Designing a minibinder against a DUF7793 protein

The target is a DUF7793 domain-containing protein from the bacterial family Flavobacteriaceae.

Target sequence, which may be one domain of the full protein: MTINRGNMIEIGFSKFWTDNGVLYCQFRNENANYKFELDTVKLFIKVIDKLCNGEPMPFLVDSRDFQGVFTREISNLLATSPILVKLRISEAFVLNSIGIKLVITSYKRIYEPITPFCVFSDMEAAKKYCIETKNKFYGSD

Starting sequence of the 82-residue minibinder: SPPPATKTDVHILRKFALNILDGLKNDPDFARRFHASAEEFAEIIEEAAADVREYIATHPPEETEEAKEVLRQLQQLLRALQ

A model of the two together, with the target as the first chain:
Amino acid sequence: MTINRGNMIEIGFSKFWTDNGVLYCQFRNENANYKFELDTVKLFIKVIDKLCNGEPMPFLVDSRDFQGVFTREISNLLATSPILVKLRISEAFVLNSIGIKLVITSYKRIYEPITPFCVFSDMEAAKKYCIETKNKFYGSD
Amino acid sequence: SPPPATKTDVHILRKFALNILDGLKNDPDFARRFHASAEEFAEIIEEAAADVREYIATHPPEETEEAKEVLRQLQQLLRALQ
């Protein structure tokens, strides 16, 4: 079910929105056995494209409620999507799990080593990283 | 510092370790990419192994069977990076 509240779009348990030129992605799943289907991930990409509306942005990815592992196929899709490659300036991952940290770091290194990223346990630190990388990308004073 | 590993983390790490070991055995392109970043992966895997050891040390023996298997799998991955 997709819910649109201003500049926020909800797909299943996951939410996507922009604020101050940062794209926020909050991934959730019901349980560790839930697998995102390929068509669902393609829909995530379309929603991100609509929200960014041609403006490259840092992505802040809140994975604190994510309880799984993307398949190698889905990881590759997220890494190589021409839509995401054009829009994704940087990534800040917010997480509270050493397991998820290892998973994300490993697949970023294997499939998408170009986009700068950092991992945080603190949302405000992640926002600061996004603002700093946005300013660097656009050449702010 | 990161929070201590939980039972859920052990479960995630088991799935991850099995997936990586499968990729190393059955996917030459994945294996090549994994080895190309060997120093970074070794550092990450050692951090995870330390957390799993702490889990084992702080839980009753009857709750550590999966964690011990995960530790063995992480050590196998470290040997694969040698």

The site runs along a target helix that exposes a hydrophobic strip, from I98 through L102 and V103 to Y107, I110 and Y111. Positive charges border this strip: the target's K101 and R109 on the same helix, and R72 on a neighboring one. The binder lays its first two helices across the site, with nonpolar side chains on the strip and acidic ones at the rim.

All structures here are predicted, and designs are ranked by a computational score, not by experiment. Each variant is made from the best design so far and compared with it.

The first edit, N19D, lies in the binder's first helix, where asparagine hydrogen-bonded to target R72 and Y107. The variant ranked far better and became the running best. Aspartate keeps the bond to Y107, forms a salt bridge with R72, hydrogen-bonds to that arginine's backbone and packs against target T71. Nearby, binder D27 also pairs with R72, and binder I20 settles on Y107. A negative charge beside the arginine plausibly helped organize this end of the starting interface, although that need not make it essential in other backgrounds.

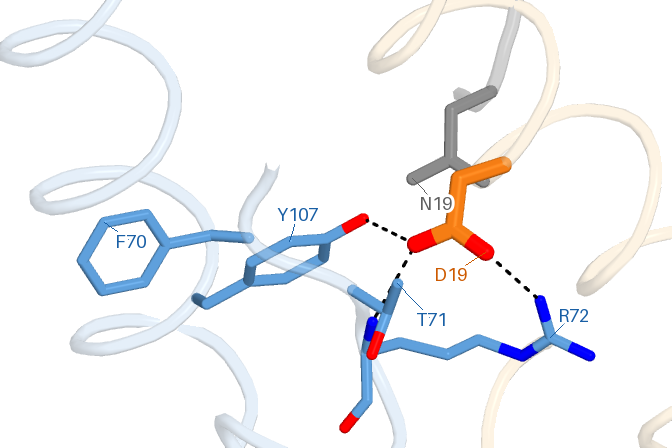
Binder N19D beside target F70, T71, R72 and Y107; in all close-ups the old side chain is gray, the new one orange and the target's residues blue. Only one of the repeated predictions is pictured each time, with dashes for its possible hydrogen bonds; some don't hold up in repeat predictions, and the text doesn't count them.

P2L and L13M were made together. Binder P2, in the N-terminal loop, barely touched target I98, while L13, in the first helix, packed on target G99 and L102. The pair ranked better and was kept. L2 lies against target L95, N96, I98 and K101, and M13 adds I98 to the old leucine's contacts. Polar contacts along the binder's second helix also shift, with gains and losses. Fuller burial of I98 is a likely benefit, but neither edit can be credited alone.

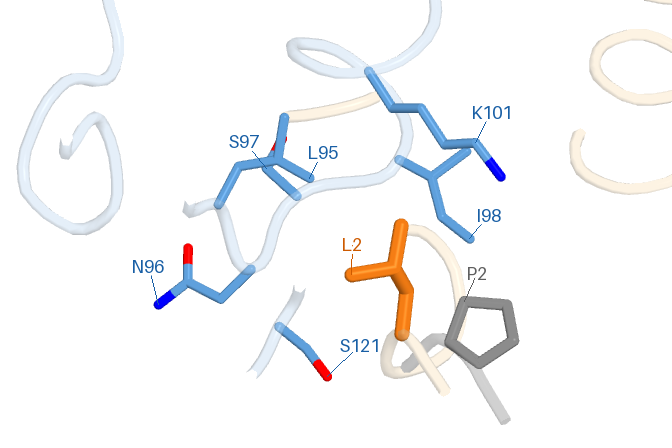
Binder P2L beside target L95, N96, S97, I98, K101 and S121.

D19G removes the binder side chain that engaged target T71, R72 and Y107. It ranked about the same. Glycine retains only a backbone hydrogen bond to R72, so the salt bridge from position 19 is dispensable in this background. Binder D22 and D27 still pair with the arginine and may suffice, but the contacts do not fully explain why introducing aspartate mattered so much and removing it so little.

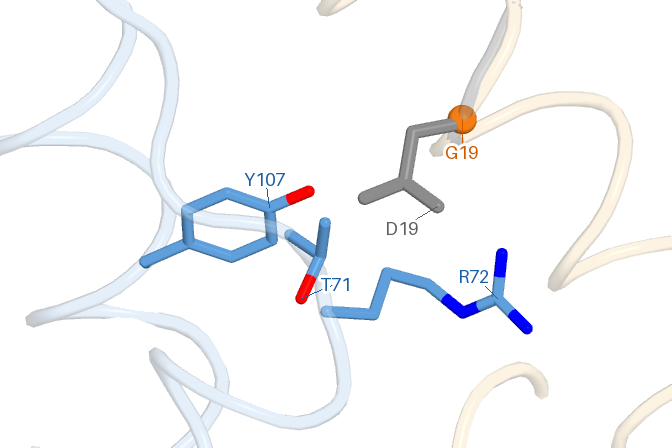
Binder D19G beside target T71, R72 and Y107.

F41L changes a residue in the binder's second helix whose ring packed on target S106 and I110. The variant ranked better and became the running best. Leucine touches the same residues, while binder F30 gains packing on target Y107. The smaller side chain may let the helix seat more comfortably, though the unchanged partners at position 41 leave the reason uncertain.

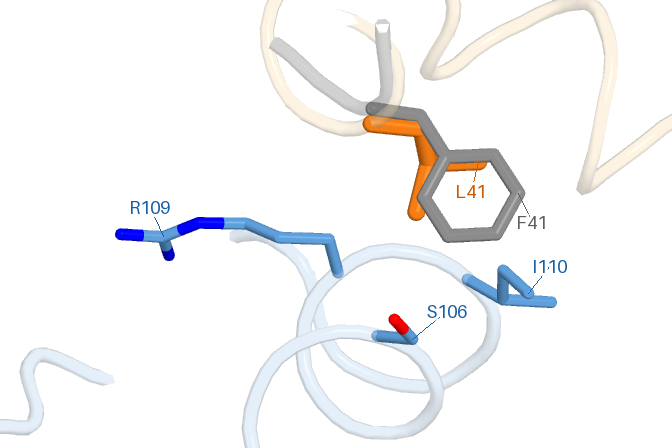
Binder F41L beside target S106, R109 and I110.

One turn along that helix, I44D puts an acid in place of an isoleucine that rested on target T105. The ranking was about the same. Aspartate hydrogen-bonds to T105 and forms a salt bridge with target R109, while binder D27 loses its bridge to target R72. A charged group must shed water to make such contacts, and that cost, together with the lost bridge, may cancel the benefit.

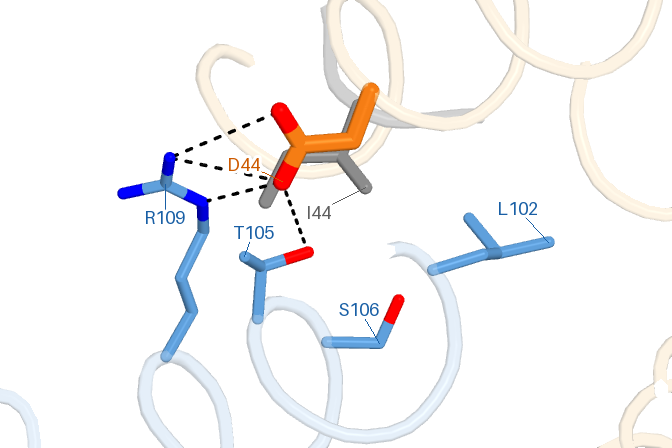
Binder I44D beside target L102, T105, S106 and R109.

A17G and I20A together trim the binder's first helix. A17 had no steady contact with the target, and I20 packed on target Y107. This variant ranked about the same. G17 likewise makes no lasting contact, and A20 barely reaches the tyrosine. Binder F16 and F30 also cover Y107, which probably makes the isoleucine's contribution redundant.

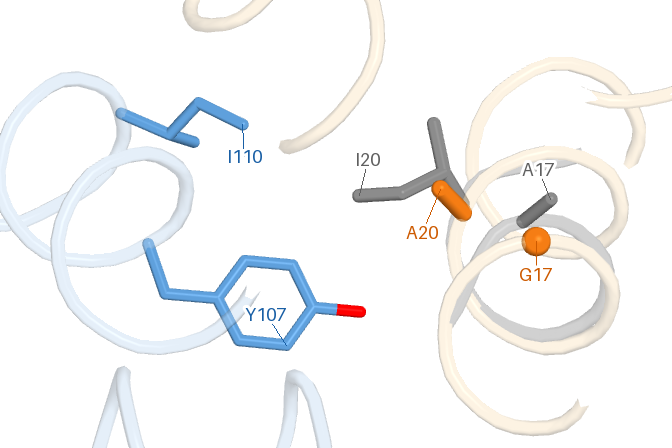
Binder I20A and A17G with target Y107 and I110.

D19E lengthens the binder acid that packed on target T71, paired with R72 and hydrogen-bonded to Y107. The rank hardly moved. Glutamate preserves the contacts with T71 and R72 but gives up the bond to Y107, and binder F30 slips off that tyrosine too. Taken with the glycine result, this suggests that the exact geometry at position 19 now matters little.

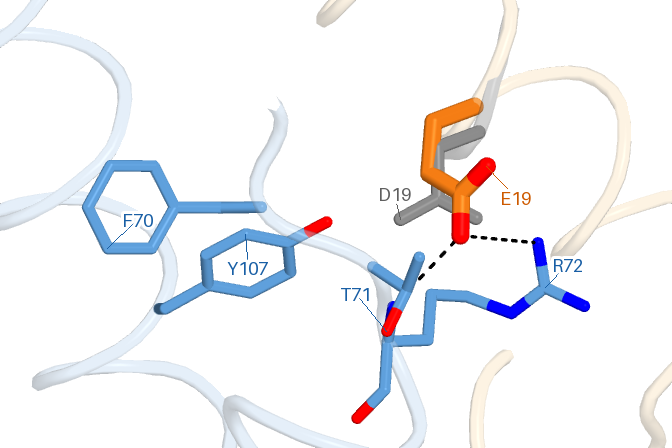
Binder D19E beside target F70, T71, R72 and Y107.

F30K lies early in the binder's second helix, where phenylalanine nestled among target R72, Y107, I110 and Y111. It ranked worse. Lysine keeps packing only on Y111 and brings its positive charge close to R72. Binder K15 and D19 also lose some of their target contacts. Loss of the ring's broad nonpolar surface and repulsion from the arginine probably both contribute, and this substitution cannot separate them.

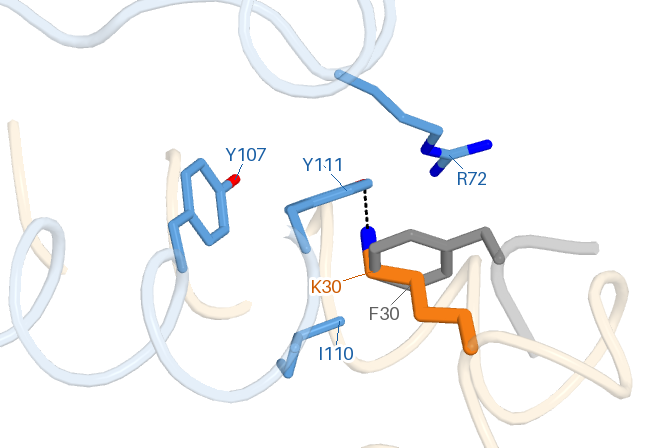
Binder F30K beside target R72, Y107, I110 and Y111.

S1Q and L2F alter the binder's N-terminus, where S1 grazed target S121 and L2 packed on target L95, N96, I98 and K101. The pair ranked about the same. Glutamine remains barely in contact, while phenylalanine keeps leucine's partners and extends to target V119 and S121. Leucine may already cover the useful part of this patch, leaving little to earn at its edge.

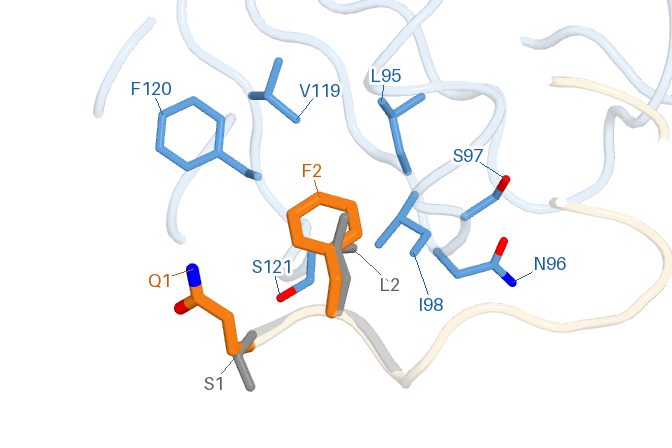
Binder L2F and S1Q beside target L95, N96, S97, I98, V119, F120 and S121.

F16M replaces a ring in the binder's first helix that lay across target L102, V103, S106 and Y107. The variant ranked about level with the running best. Methionine loses S106 but still reaches the hydrophobic members of that group. Its long, flexible side chain seems able to cover the middle of the strip without an aromatic ring.

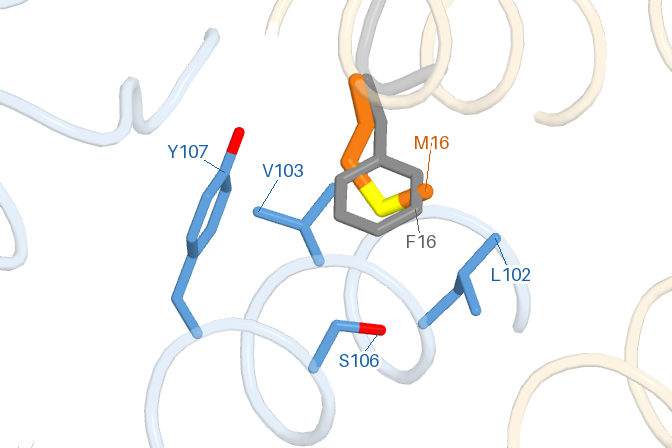
Binder F16M beside target L102, V103, S106 and Y107.

P4K exchanges a proline in the binder's N-terminal loop that only brushed target I98. It ranked about the same. Lysine makes equally slight contact, and the rest of the interface is unchanged. A large change in charge and flexibility probably counts for little when the side chain hardly meets the target.

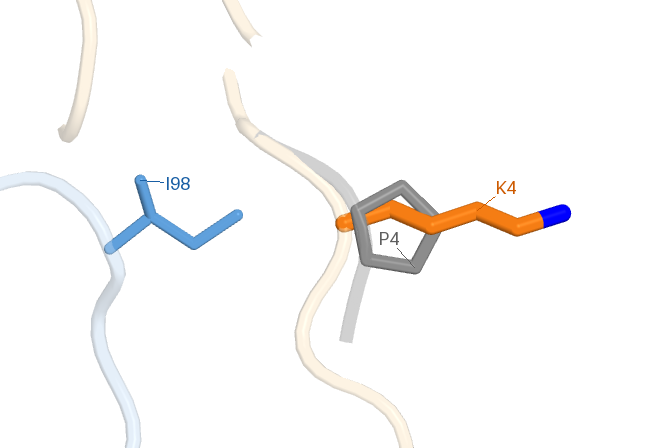
Binder P4K near target I98.

I20G removes the side chain with which binder position 20 leaned on target Y107. The ranking stayed about level. Glycine has no steady target contact, and binder F30 also loses its packing on Y107. Glycine usually destabilizes a helix, yet no clear penalty appears here. As with alanine, the result suggests that this position is peripheral.

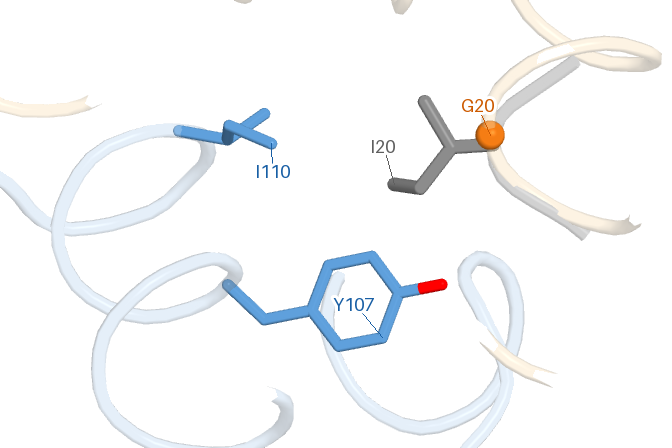
Binder I20G near target Y107 and I110.

L2F was also tried alone, replacing the binder leucine that covered target L95, N96, I98 and K101. It ranked about the same. The ring keeps those contacts and adds target S97, V119, F120 and S121. This agrees with the paired edit and makes it unlikely that S1Q concealed a benefit. Touching more of the target does not necessarily raise a design's rank.

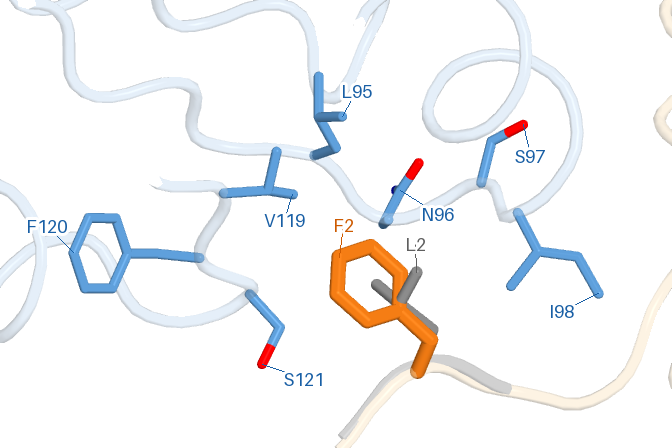
Binder L2F beside target L95, N96, S97, I98, V119, F120 and S121.

R33M, in the binder's second helix, replaces an arginine that packed against target I110 and Y111. There was little change in rank. Methionine touches only Y111, and binder D27 loses its salt bridge to target R72. The arginine was serving as a packing surface with no charged partner on the target, which may be why a neutral chain can stand in.

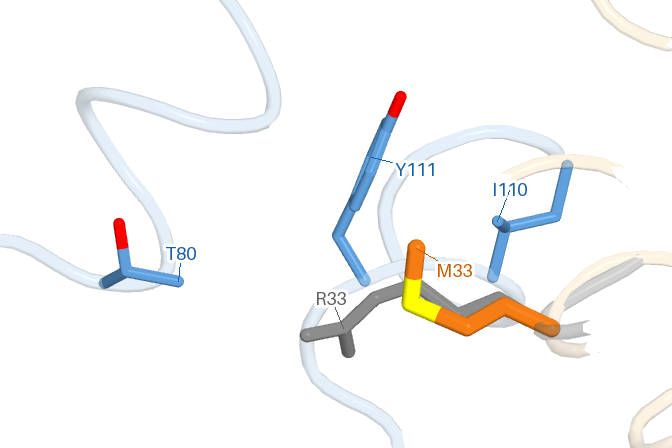
Binder R33M with target T80, I110 and Y111.

I12L moves the branch point of a side chain in the binder's first helix that contacted target Q67, G99 and I100. The variant ranked about the same. Leucine keeps Q67 and I100 but leaves G99. Elsewhere, binder I44 gains packing on target K101 and L102, while binder D27 and F30 lose their contacts with target R72 and Y107, respectively. These small shifts appear to balance.

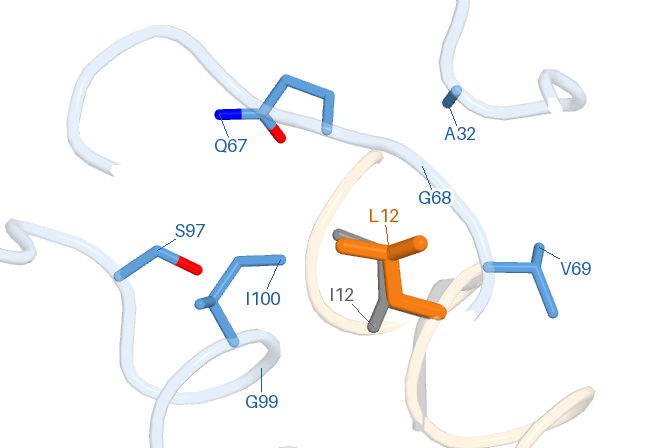
Binder I12L with target A32, Q67, G68, V69, S97, G99 and I100.

R33F puts an aromatic ring where the binder's arginine lay on target I110 and Y111. It ranked level with the running best, or nearly so. Phenylalanine packs on both residues, and binder A5 picks up target I98. Since arginine, methionine and phenylalanine rank alike, extra hydrophobicity seems to bring no reward at this edge of the site.

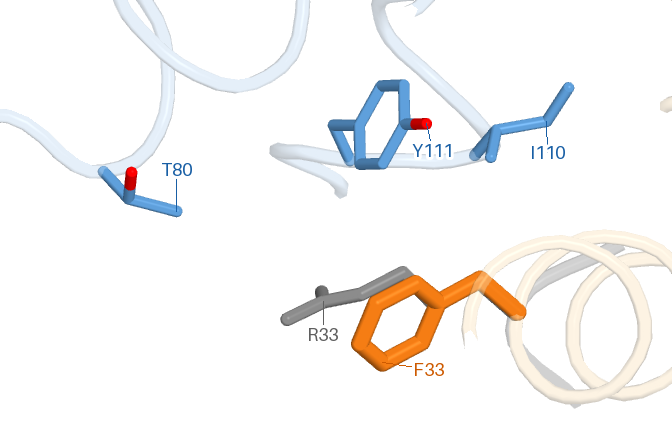
Binder R33F with target T80, I110 and Y111.

I12V shortens the binder isoleucine that sat against target Q67, G99 and I100. The ranking was about the same. Valine touches only G99, the very contact that leucine gave up. No single contact from position 12 therefore appears essential, at least among these branched nonpolar side chains.

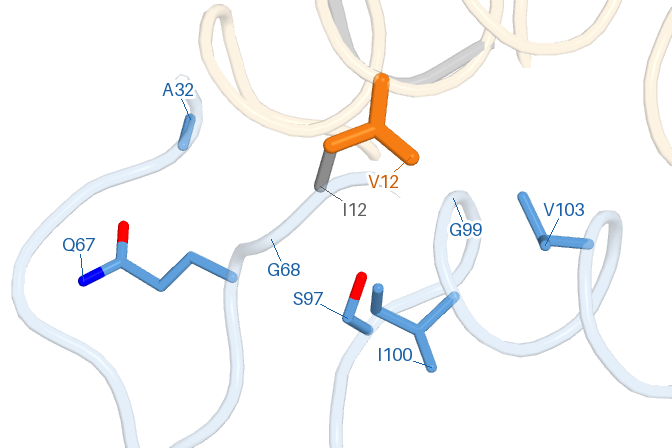
Binder I12V with target A32, Q67, G68, S97, G99, I100 and V103.

S1N and I20A change the binder's terminal serine, which barely met target S121, and the isoleucine resting on target Y107. The pair ranked about the same. N1 only grazes S121, and A20 only grazes Y107. This matches the earlier variants at both positions and suggests that neither carries much of the interface.

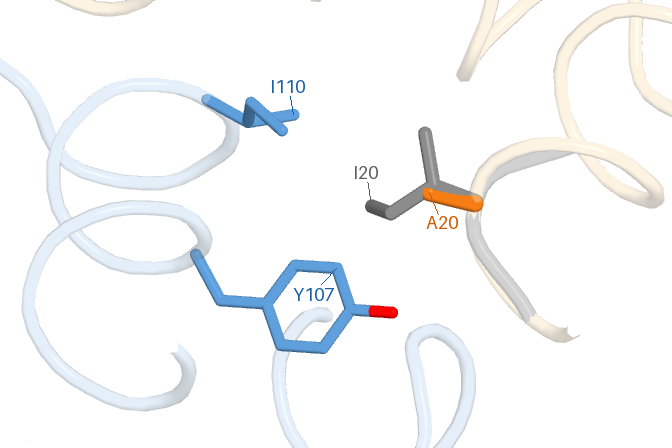
Binder I20A near target Y107 and I110.

The best design overall carries P2L, L13M, N19D and F41L. It ranked far better than the start, and its interface is predicted with confidence.

Final binder sequence: SLPPATKTDVHIMRKFALDILDGLKNDPDFARRFHASAEELAEIIEEAAADVREYIATHPPEETEEAKEVLRQLQQLLRALQ

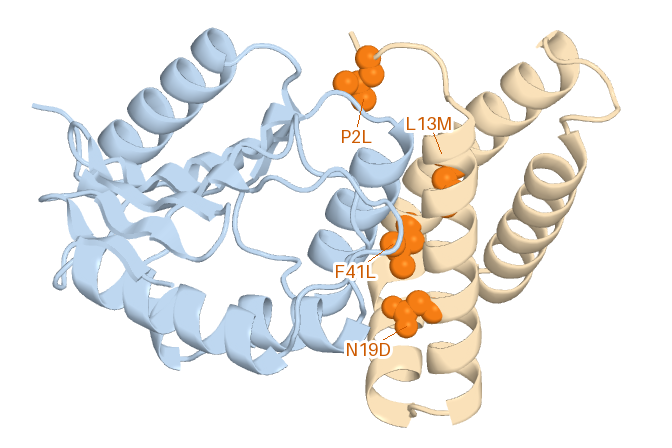
The whole final complex, with the target pale blue, the binder pale orange and the side chains that differ from the start as orange spheres.

The predictions favor a binder that covers the target's hydrophobic strip from end to end. Around target I98, the favored combination is leucine at binder position 2 with methionine at 13, and phenylalanine serves about as well at 2. In the middle, binder position 16 suits a large nonpolar residue, either phenylalanine or methionine, while position 41 does better with leucine than with phenylalanine. At the far end, binder F30 fills the space among target R72, Y107, I110 and Y111, and it has the clearest case for being kept.

At the rim, the predictions favor acidic residues around target R72, supplied here by binder D19, D22 and D27. Aspartate in place of asparagine at 19 gave the largest rise, although glutamate and glycine were tolerated there in later backgrounds. Binder D9 hydrogen-bonds to target S97 and the backbone of G99, and binder E47 pairs with target K101, but neither was varied, so their importance is untested.

Binder positions 1, 4, 12, 17, 20, 33 and 44 accepted the substitutions tried with little change in rank, so they offer room for variation. The change to avoid is trading the aromatic packing at binder position 30 for a positive charge beside target R72.